# Reading a binder interface on a fungal COQ10 START domain

The surface this binder covers is largely hydrophobic, with positive charges at its edges. A helical stretch of the target offers valine, leucine, methionine, tryptophan and tyrosine side chains, a neighbouring loop adds two phenylalanines, and lysines and an arginine border them. The target is a coenzyme Q-binding protein COQ10 START domain-containing protein from leotiomyceta, and the sequence may be one domain of it.

Target sequence: MDGNAWPPKDGISTPTVSAAERVLAITASTQINAPASFVFDILLDTSTYPEWCTFVPKVTINSQPSSATQDRNTGTTDTNNHAILRRGTKFTFHAVMGHPGSKPTPTHLLINDISTPSAPSTYIPQESLQAGKFPGYTTDLSGVYRVAWKGDKVDFFAKGLNTERFHEIIVTGEEQCEVRTWEVMGGVLAHTVKWMYGKTLGRKFEEWCTDLKRFSEKRWTERRQ

The binder is a helical miniprotein of 80 residues.

Starting design: SKLEKVAVANNKELLKLVKAGDKKKGMKIARKIAKNNGITDIDEEILEAMLEMAKIYLEEFGDISEELVKDYEELQASDD

Backbone model:
Amino acid sequence: MDGNAWPPKDGISTPTVSAAERVLAITASTQINAPASFVFDILLDTSTYPEWCTFVPKVTINSQPSSATQDRNTGTTDTNNHAILRRGTKFTFHAVMGHPGSKPTPTHLLINDISTPSAPSTYIPQESLQAGKFPGYTTDLSGVYRVAWKGDKVDFFAKGLNTERFHEIIVTGEEQCEVRTWEVMGGVLAHTVKWMYGKTLGRKFEEWCTDLKRFSEKRWTERRQ
Amino acid sequence: SKLEKVAVANNKELLKLVKAGDKKKGMKIARKIAKNNGITDIDEEILEAMLEMAKIYLEEFGDISEELVKDYEELQASDD
């Protein structure tokens, strides 16, 4: 278990949105009574989102990378590979920013990186993690499932809004994990997002964590039966 | 802070102008928002994106909500 306080006191940054560029950062975390790998599989399986995610009830896969270069085995069956987020997947979140039932806002995204204990990535170089250049990130990649996505360049707002979101699903026991999620935004439009949506996004990220916890624990319990 | 109060006022004005359909004045306030954040020579496409963000906000929330303004002010006060 990483002993550092989370979120870090001086704020969190990402490889895409540096501390100097950061205008807004949103964080949330929860403890989940299910194996980290099981929770991570749910998070990456966009077909599950209508069942659990009130903030983002629909995800559209816009394109998938070549299966030969990006098909990392996540332990799922091959019958629904198109819906699984992989490094290089382009997708659209249909985010409900208002009340439940409000018209969703499309957000176009790209999976930058996926790191698992069996296939750790170098998106954040280990040297940089050890040097403390990314405070708040888990440094022991054998104990974490981590995914990053950023705003896709085709997004209407891409010129003025630079974003990157991380999830870490940290192994804390055989059937226990901690989820940490954060999104960092920069660019001129991030000032407008901060004012118009800052508190709303905070609540939505908390709902995201609560929803994921509830669904994961229910599905894990059902699977054990 | 005083700068945050100016930011709130400018963003509220942007929402009012977009709701009224006044694109010309909306672009002027968007440019002022960019300038107040230290950004000069801003691309007109980015200013239009700011107006589009305001438009999407109004579609989702229906109106400029005093509740949203109160929530923002409460968040700023908690930094005391």

Every complex described here is a computed model, and every binding outcome is a prediction drawn from such models rather than a measurement. Each variant is built on the current lead, the best design so far, and compared with it.

## 1. What happens with Ala49Gln?

Predicted binding is far weaker. Ala49, in the binder's third helix, rests against the target's Phe156, Phe157 and Leu189. With glutamine there, the model finds no reliable placement for the binder, probably because a longer, polar side chain fits poorly where a methyl group meets hydrophobic neighbours. The starting design remains the current lead.

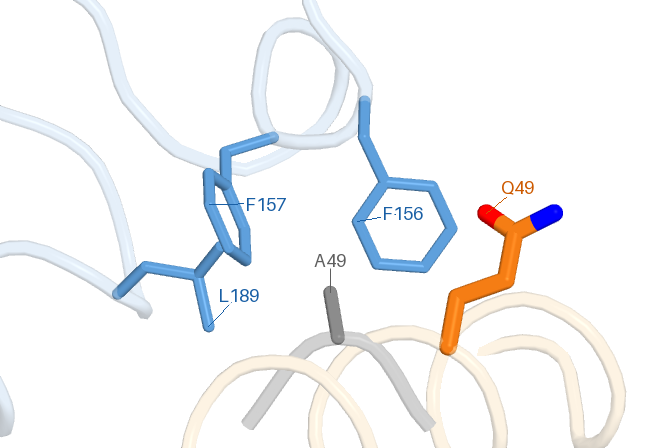
Ala49Gln laid onto the earlier pose, with the old side chain gray, the new one orange, and the target's Phe156, Phe157 and Leu189 blue. Dashes in these pictures mark polar contacts in a single prediction; the text goes by what most predictions agree on, which may be fewer bonds.

## 2. How does Tyr57Ile fare?

It weakens predicted binding greatly and is dropped. Further along the third helix, Tyr57 lies against the target's Met196 and Tyr197 and makes a backbone hydrogen bond with the latter. The variant's pose is uncertain. Isoleucine is hydrophobic too, so the loss suggests that the ring's reach and flat shape matter.

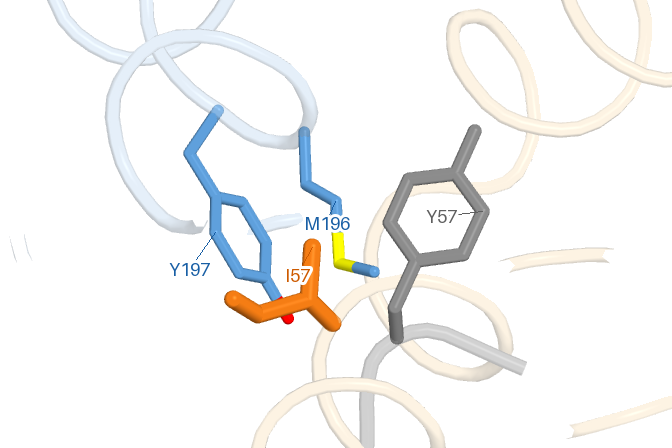
Tyr57Ile laid onto the earlier pose, beside the target's Met196 and Tyr197.

## 3. What does Met53Pro do?

Predicted binding becomes much weaker, so methionine stays. From the middle of the third helix, Met53 reaches the target's Phe157, Leu189, Thr192 and Val193, whereas the variant settles into no dependable pose. Proline lacks both that reach and the backbone NH a helix uses for hydrogen bonding, so it may damage packing and helix together.

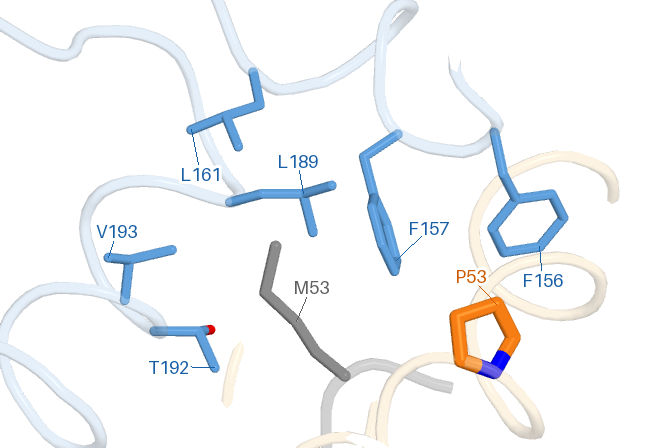
Met53Pro laid onto the earlier pose, among target residues including Phe157, Leu189, Thr192 and Val193.

## 4. What follows from Ile46His?

The variant is predicted to bind more weakly and is set aside. Ile46, early in the third helix, touches the target's Lys159, Gly160, Val188 and Leu189. Histidine gains a hydrogen bond to the Lys159 backbone but gives up Gly160 and Leu189. The new bond apparently does not repay the lost nonpolar packing.

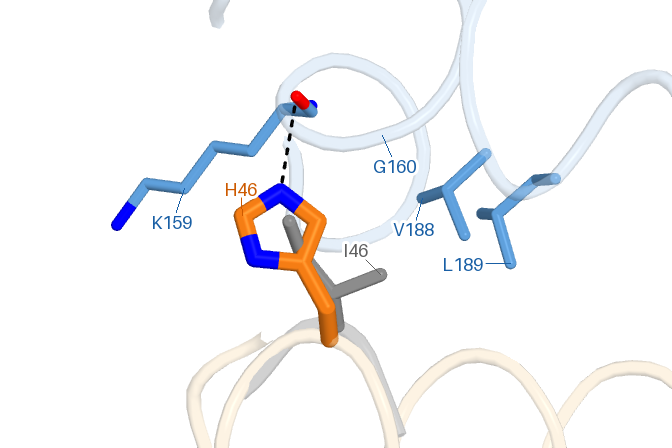
Ile46His with the target's Lys159, Gly160, Val188 and Leu189.

## 5. How does the interface respond to Asn37Leu?

Predicted binding is far stronger, and this variant becomes the current lead. Asn37, in the binder's second helix, both touches and hydrogen-bonds to the target's His191. Leucine keeps the contact without the bond, while elsewhere the binder's Glu74 gains a salt bridge to the target's Lys199. A plausible reading is that leucine is cheaper to bury against the histidine ring than an amide, which must shed its water.

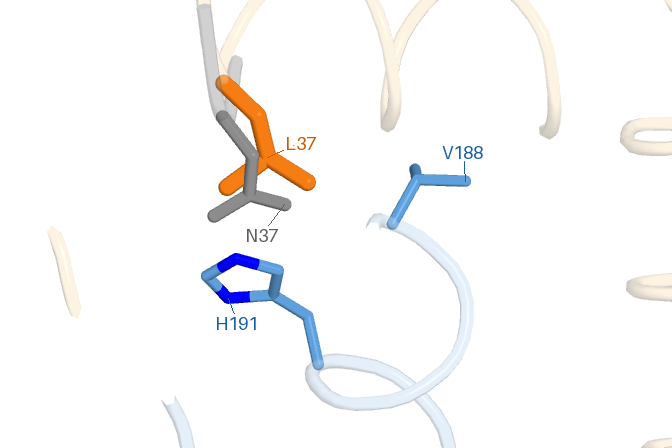
Asn37Leu beside the target's Val188 and His191.

## 6. What comes of Leu15Ala?

Much weaker binding is predicted, so Leu15 is retained. In the current lead, this first-helix leucine contacts the target's Met196. Alanine touches Trp195 instead, and the third helix's contacts shift toward the target's Phe156, with losses at Leu189, Thr192 and Phe157. Shortening the side chain likely leaves a gap over Met196 and alters how the binder sits.

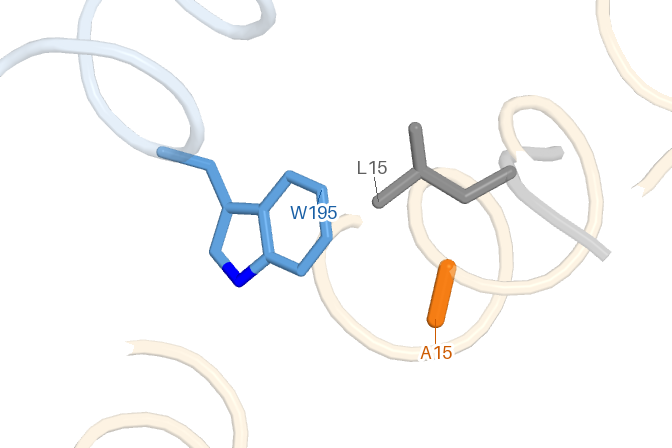
Leu15Ala near the target's Trp195, with the old binder laid onto the new pose.

## 7. What should we expect of Tyr57Asp?

Predicted binding is far weaker, and the current lead stands. Tyrosine covers the target's Met196 and Tyr197, but with aspartate the binder cannot be placed with confidence. A short, charged side chain seems ill suited to this patch. Since isoleucine also fares badly, the missing ring is the likelier common cause.

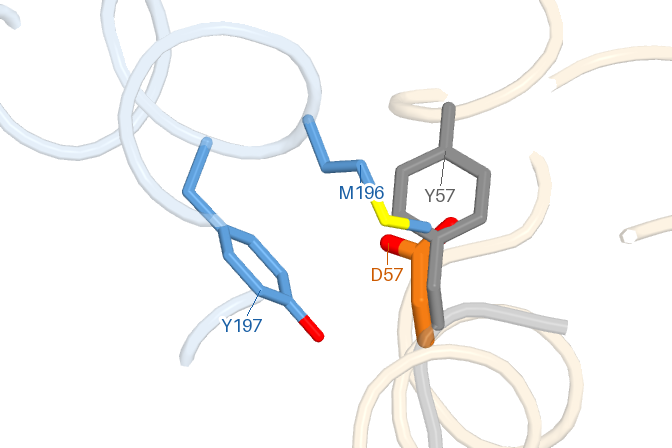
Tyr57Asp with the target's Met196 and Tyr197.

## 8. Where does Glu67Val take us?

Predicted binding stays about the same, and the replacement is not kept. Glu67, in the fourth helix, touches the target's Lys199, hydrogen-bonds to Thr200 and forms a salt bridge with Arg203. Valine makes no lasting contact. These polar interactions may be worth little in competition with water, or new packing elsewhere on the target's Phe156 may offset their loss.

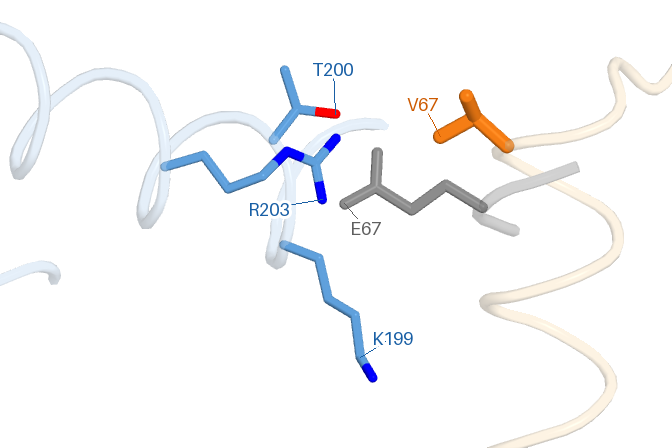
Glu67Val with the target's Lys199, Thr200 and Arg203.

## 9. What is the effect of Asn11Tyr?

It strengthens predicted binding and joins Leu37 in the current lead. Asn11, in the first helix, touches only the target's Trp195. Tyrosine lies against Thr192, Trp195 and Met196 and hydrogen-bonds to both the side chain and backbone of Thr192. The gain probably comes from a ring that covers hydrophobic surface while its hydroxyl finds partners, although third-helix contacts also shift.

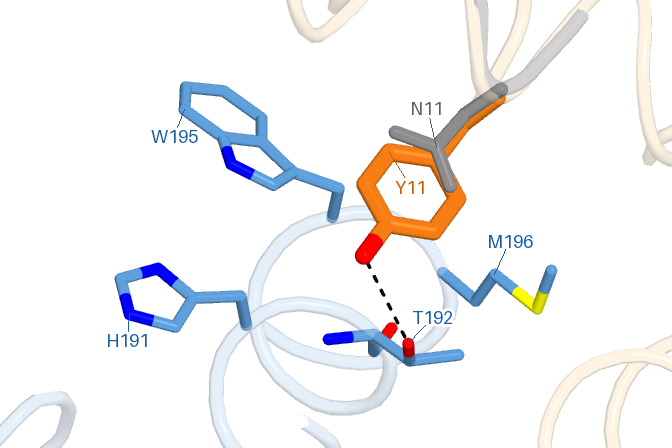
Asn11Tyr among the target's His191, Thr192, Trp195 and Met196.

## 10. How does Glu52Gln compare?

The prediction is essentially unchanged, so Glu52 stays. At this third-helix position, glutamate and glutamine both lean on the target's Phe156. They are nearly the same shape, which suggests that the charge contributes little here.

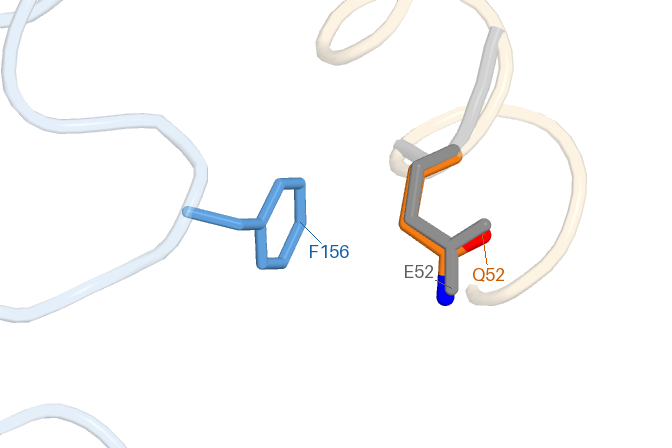
Glu52Gln beside the target's Phe156.

## 11. What happens with Leu37Glu?

Predicted binding is weaker, and leucine is kept. Glutamate still touches the target's His191, while third-helix packing moves from the target's Phe156 toward Phe157. The local contact alone does not explain the loss, but both asparagine and glutamate trail leucine, pointing to a preference for a nonpolar side chain.

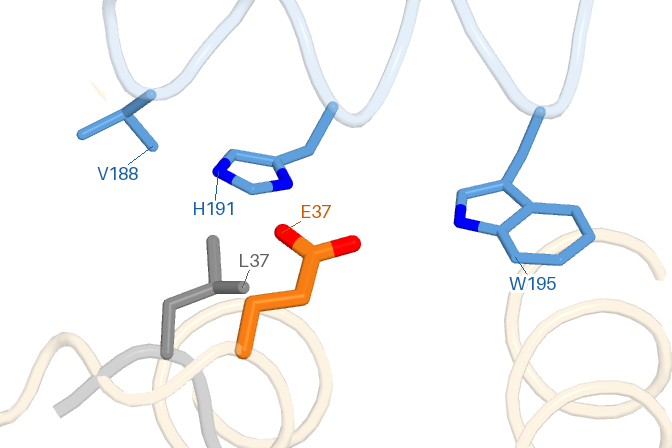
Leu37Glu with the target's Val188, His191 and Trp195.

## 12. What does Ala34Val do?

It leaves predicted binding about level and is not carried forward. Ala34, in the second helix, has no consistent contact with the target, and valine only grazes the target's Val188. Other contacts are both gained and lost. The position seems too peripheral for this extra bulk to count.

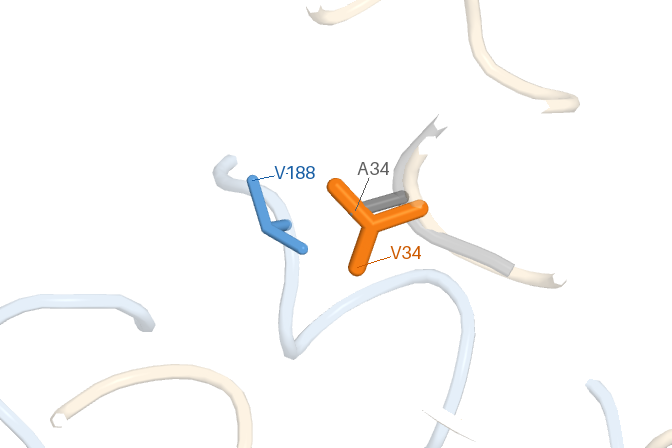
Ala34Val near the target's Val188.

## 13. How does Leu37Ile fare?

Binding is predicted to be much the same, so the current lead keeps leucine. Isoleucine holds the contact with the target's His191 and adds Val188, while the binder's Leu75 loses touch with the target's Trp195. This fits the idea that nonpolar character matters more here than exact branching.

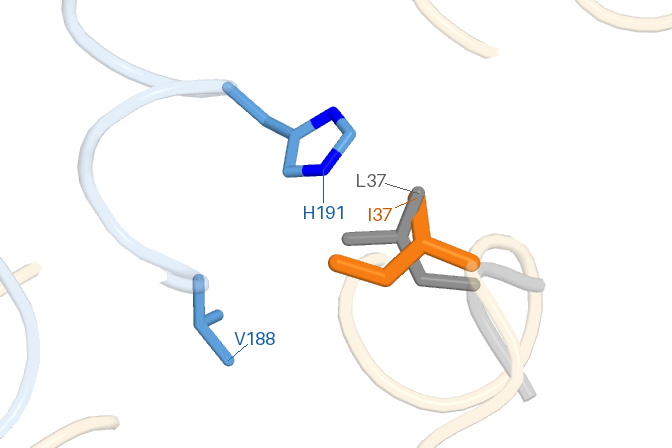
Leu37Ile beside the target's Val188 and His191.

## 14. What follows from Ile46Val?

Weaker binding is predicted, and Ile46 remains. Valine, one carbon smaller, still meets the target's Lys159, Gly160 and Leu189 but no longer reaches Val188. Histidine and valine each cover only part of isoleucine's patch, so spanning all of it appears to matter.

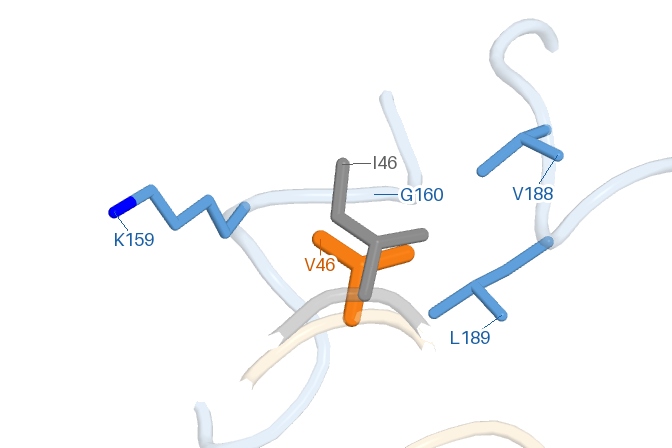
Ile46Val with the target's Lys159, Gly160, Val188 and Leu189.

## 15. What comes of Val8Pro?

This replacement weakens predicted binding and is dropped. Both residues touch the target's Trp195 from the first helix, so that contact does not account for the result. Proline may disturb the helix, which would fit the changes further away, including the binder's Ile46 losing the target's Val188.

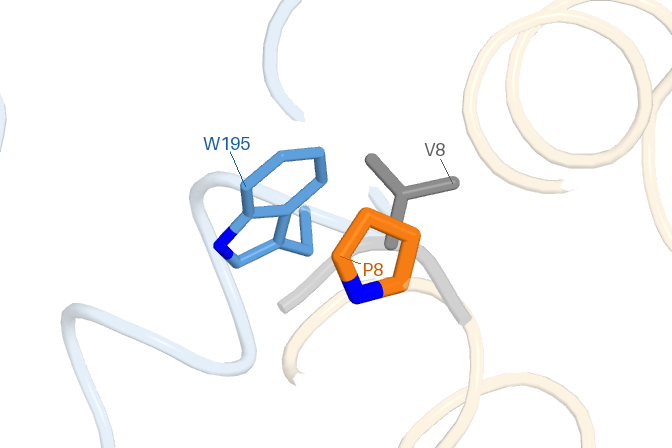
Val8Pro beside the target's Trp195.

## 16. What is the effect of Ile42Lys?

Predicted binding is weaker, so isoleucine stays. Ile42 sits in the loop between the second and third helices and rests on the target's Val188, whereas lysine makes no persistent contact. The charged side chain probably prefers solvent, giving up that hydrophobic packing.

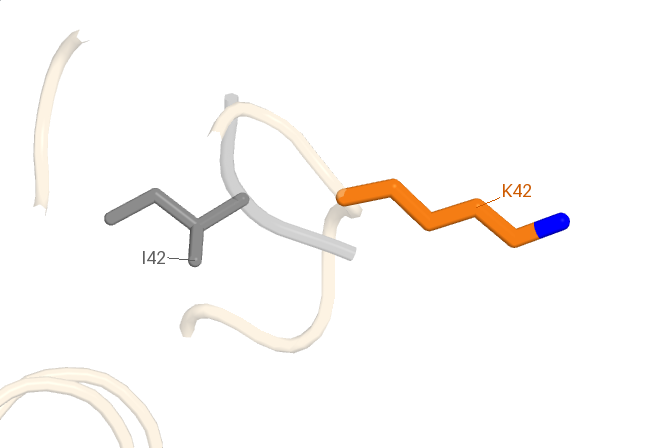
Ile42Lys with the old binder laid onto the new pose and no target residue near enough to draw.

## What does this target want from a binder?

The best design overall is Asn11Tyr/Asn37Leu. Its predicted binding is far stronger than that of the start, and its interface is modelled with confidence.

Final design: SKLEKVAVANYKELLKLVKAGDKKKGMKIARKIAKNLGITDIDEEILEAMLEMAKIYLEEFGDISEELVKDYEELQASDD

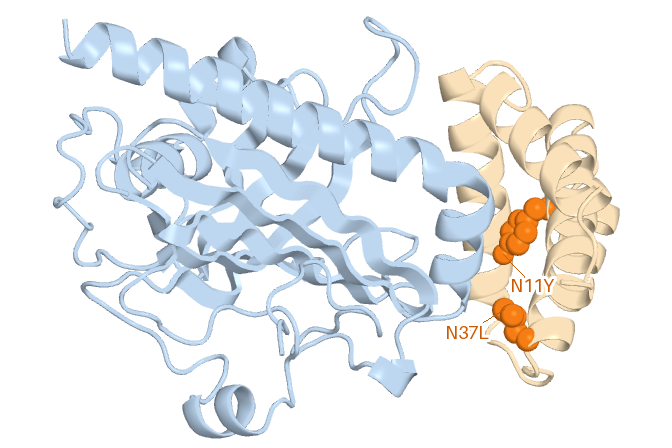
The whole final complex, with the target pale blue, the binder pale orange, and the Asn11Tyr/Asn37Leu side chains as orange spheres.

The predictions favor a closely fitted hydrophobic face on the binder's third helix. That means isoleucine at 46 to span the target's Lys159 loop and Val188, a small alanine at 49 against the paired phenylalanines, methionine at 53 over Leu189 and Thr192, and an aromatic ring at 57 against Met196 and Tyr197.

Around that face, they favor tyrosine at binder position 11 to pack and hydrogen-bond at the target's Thr192, leucine at 15 to reach Met196, leucine or isoleucine at 37 against His191, and a hydrophobic residue at 42 on Val188. Binder positions 34, 52 and 67 tolerate the replacements tried, even at the cost of a salt bridge. The predictions disfavor proline in the contacting helices, shorter side chains at 15 and 46, and polar or charged replacements at 37, 42, 46, 49 and 57.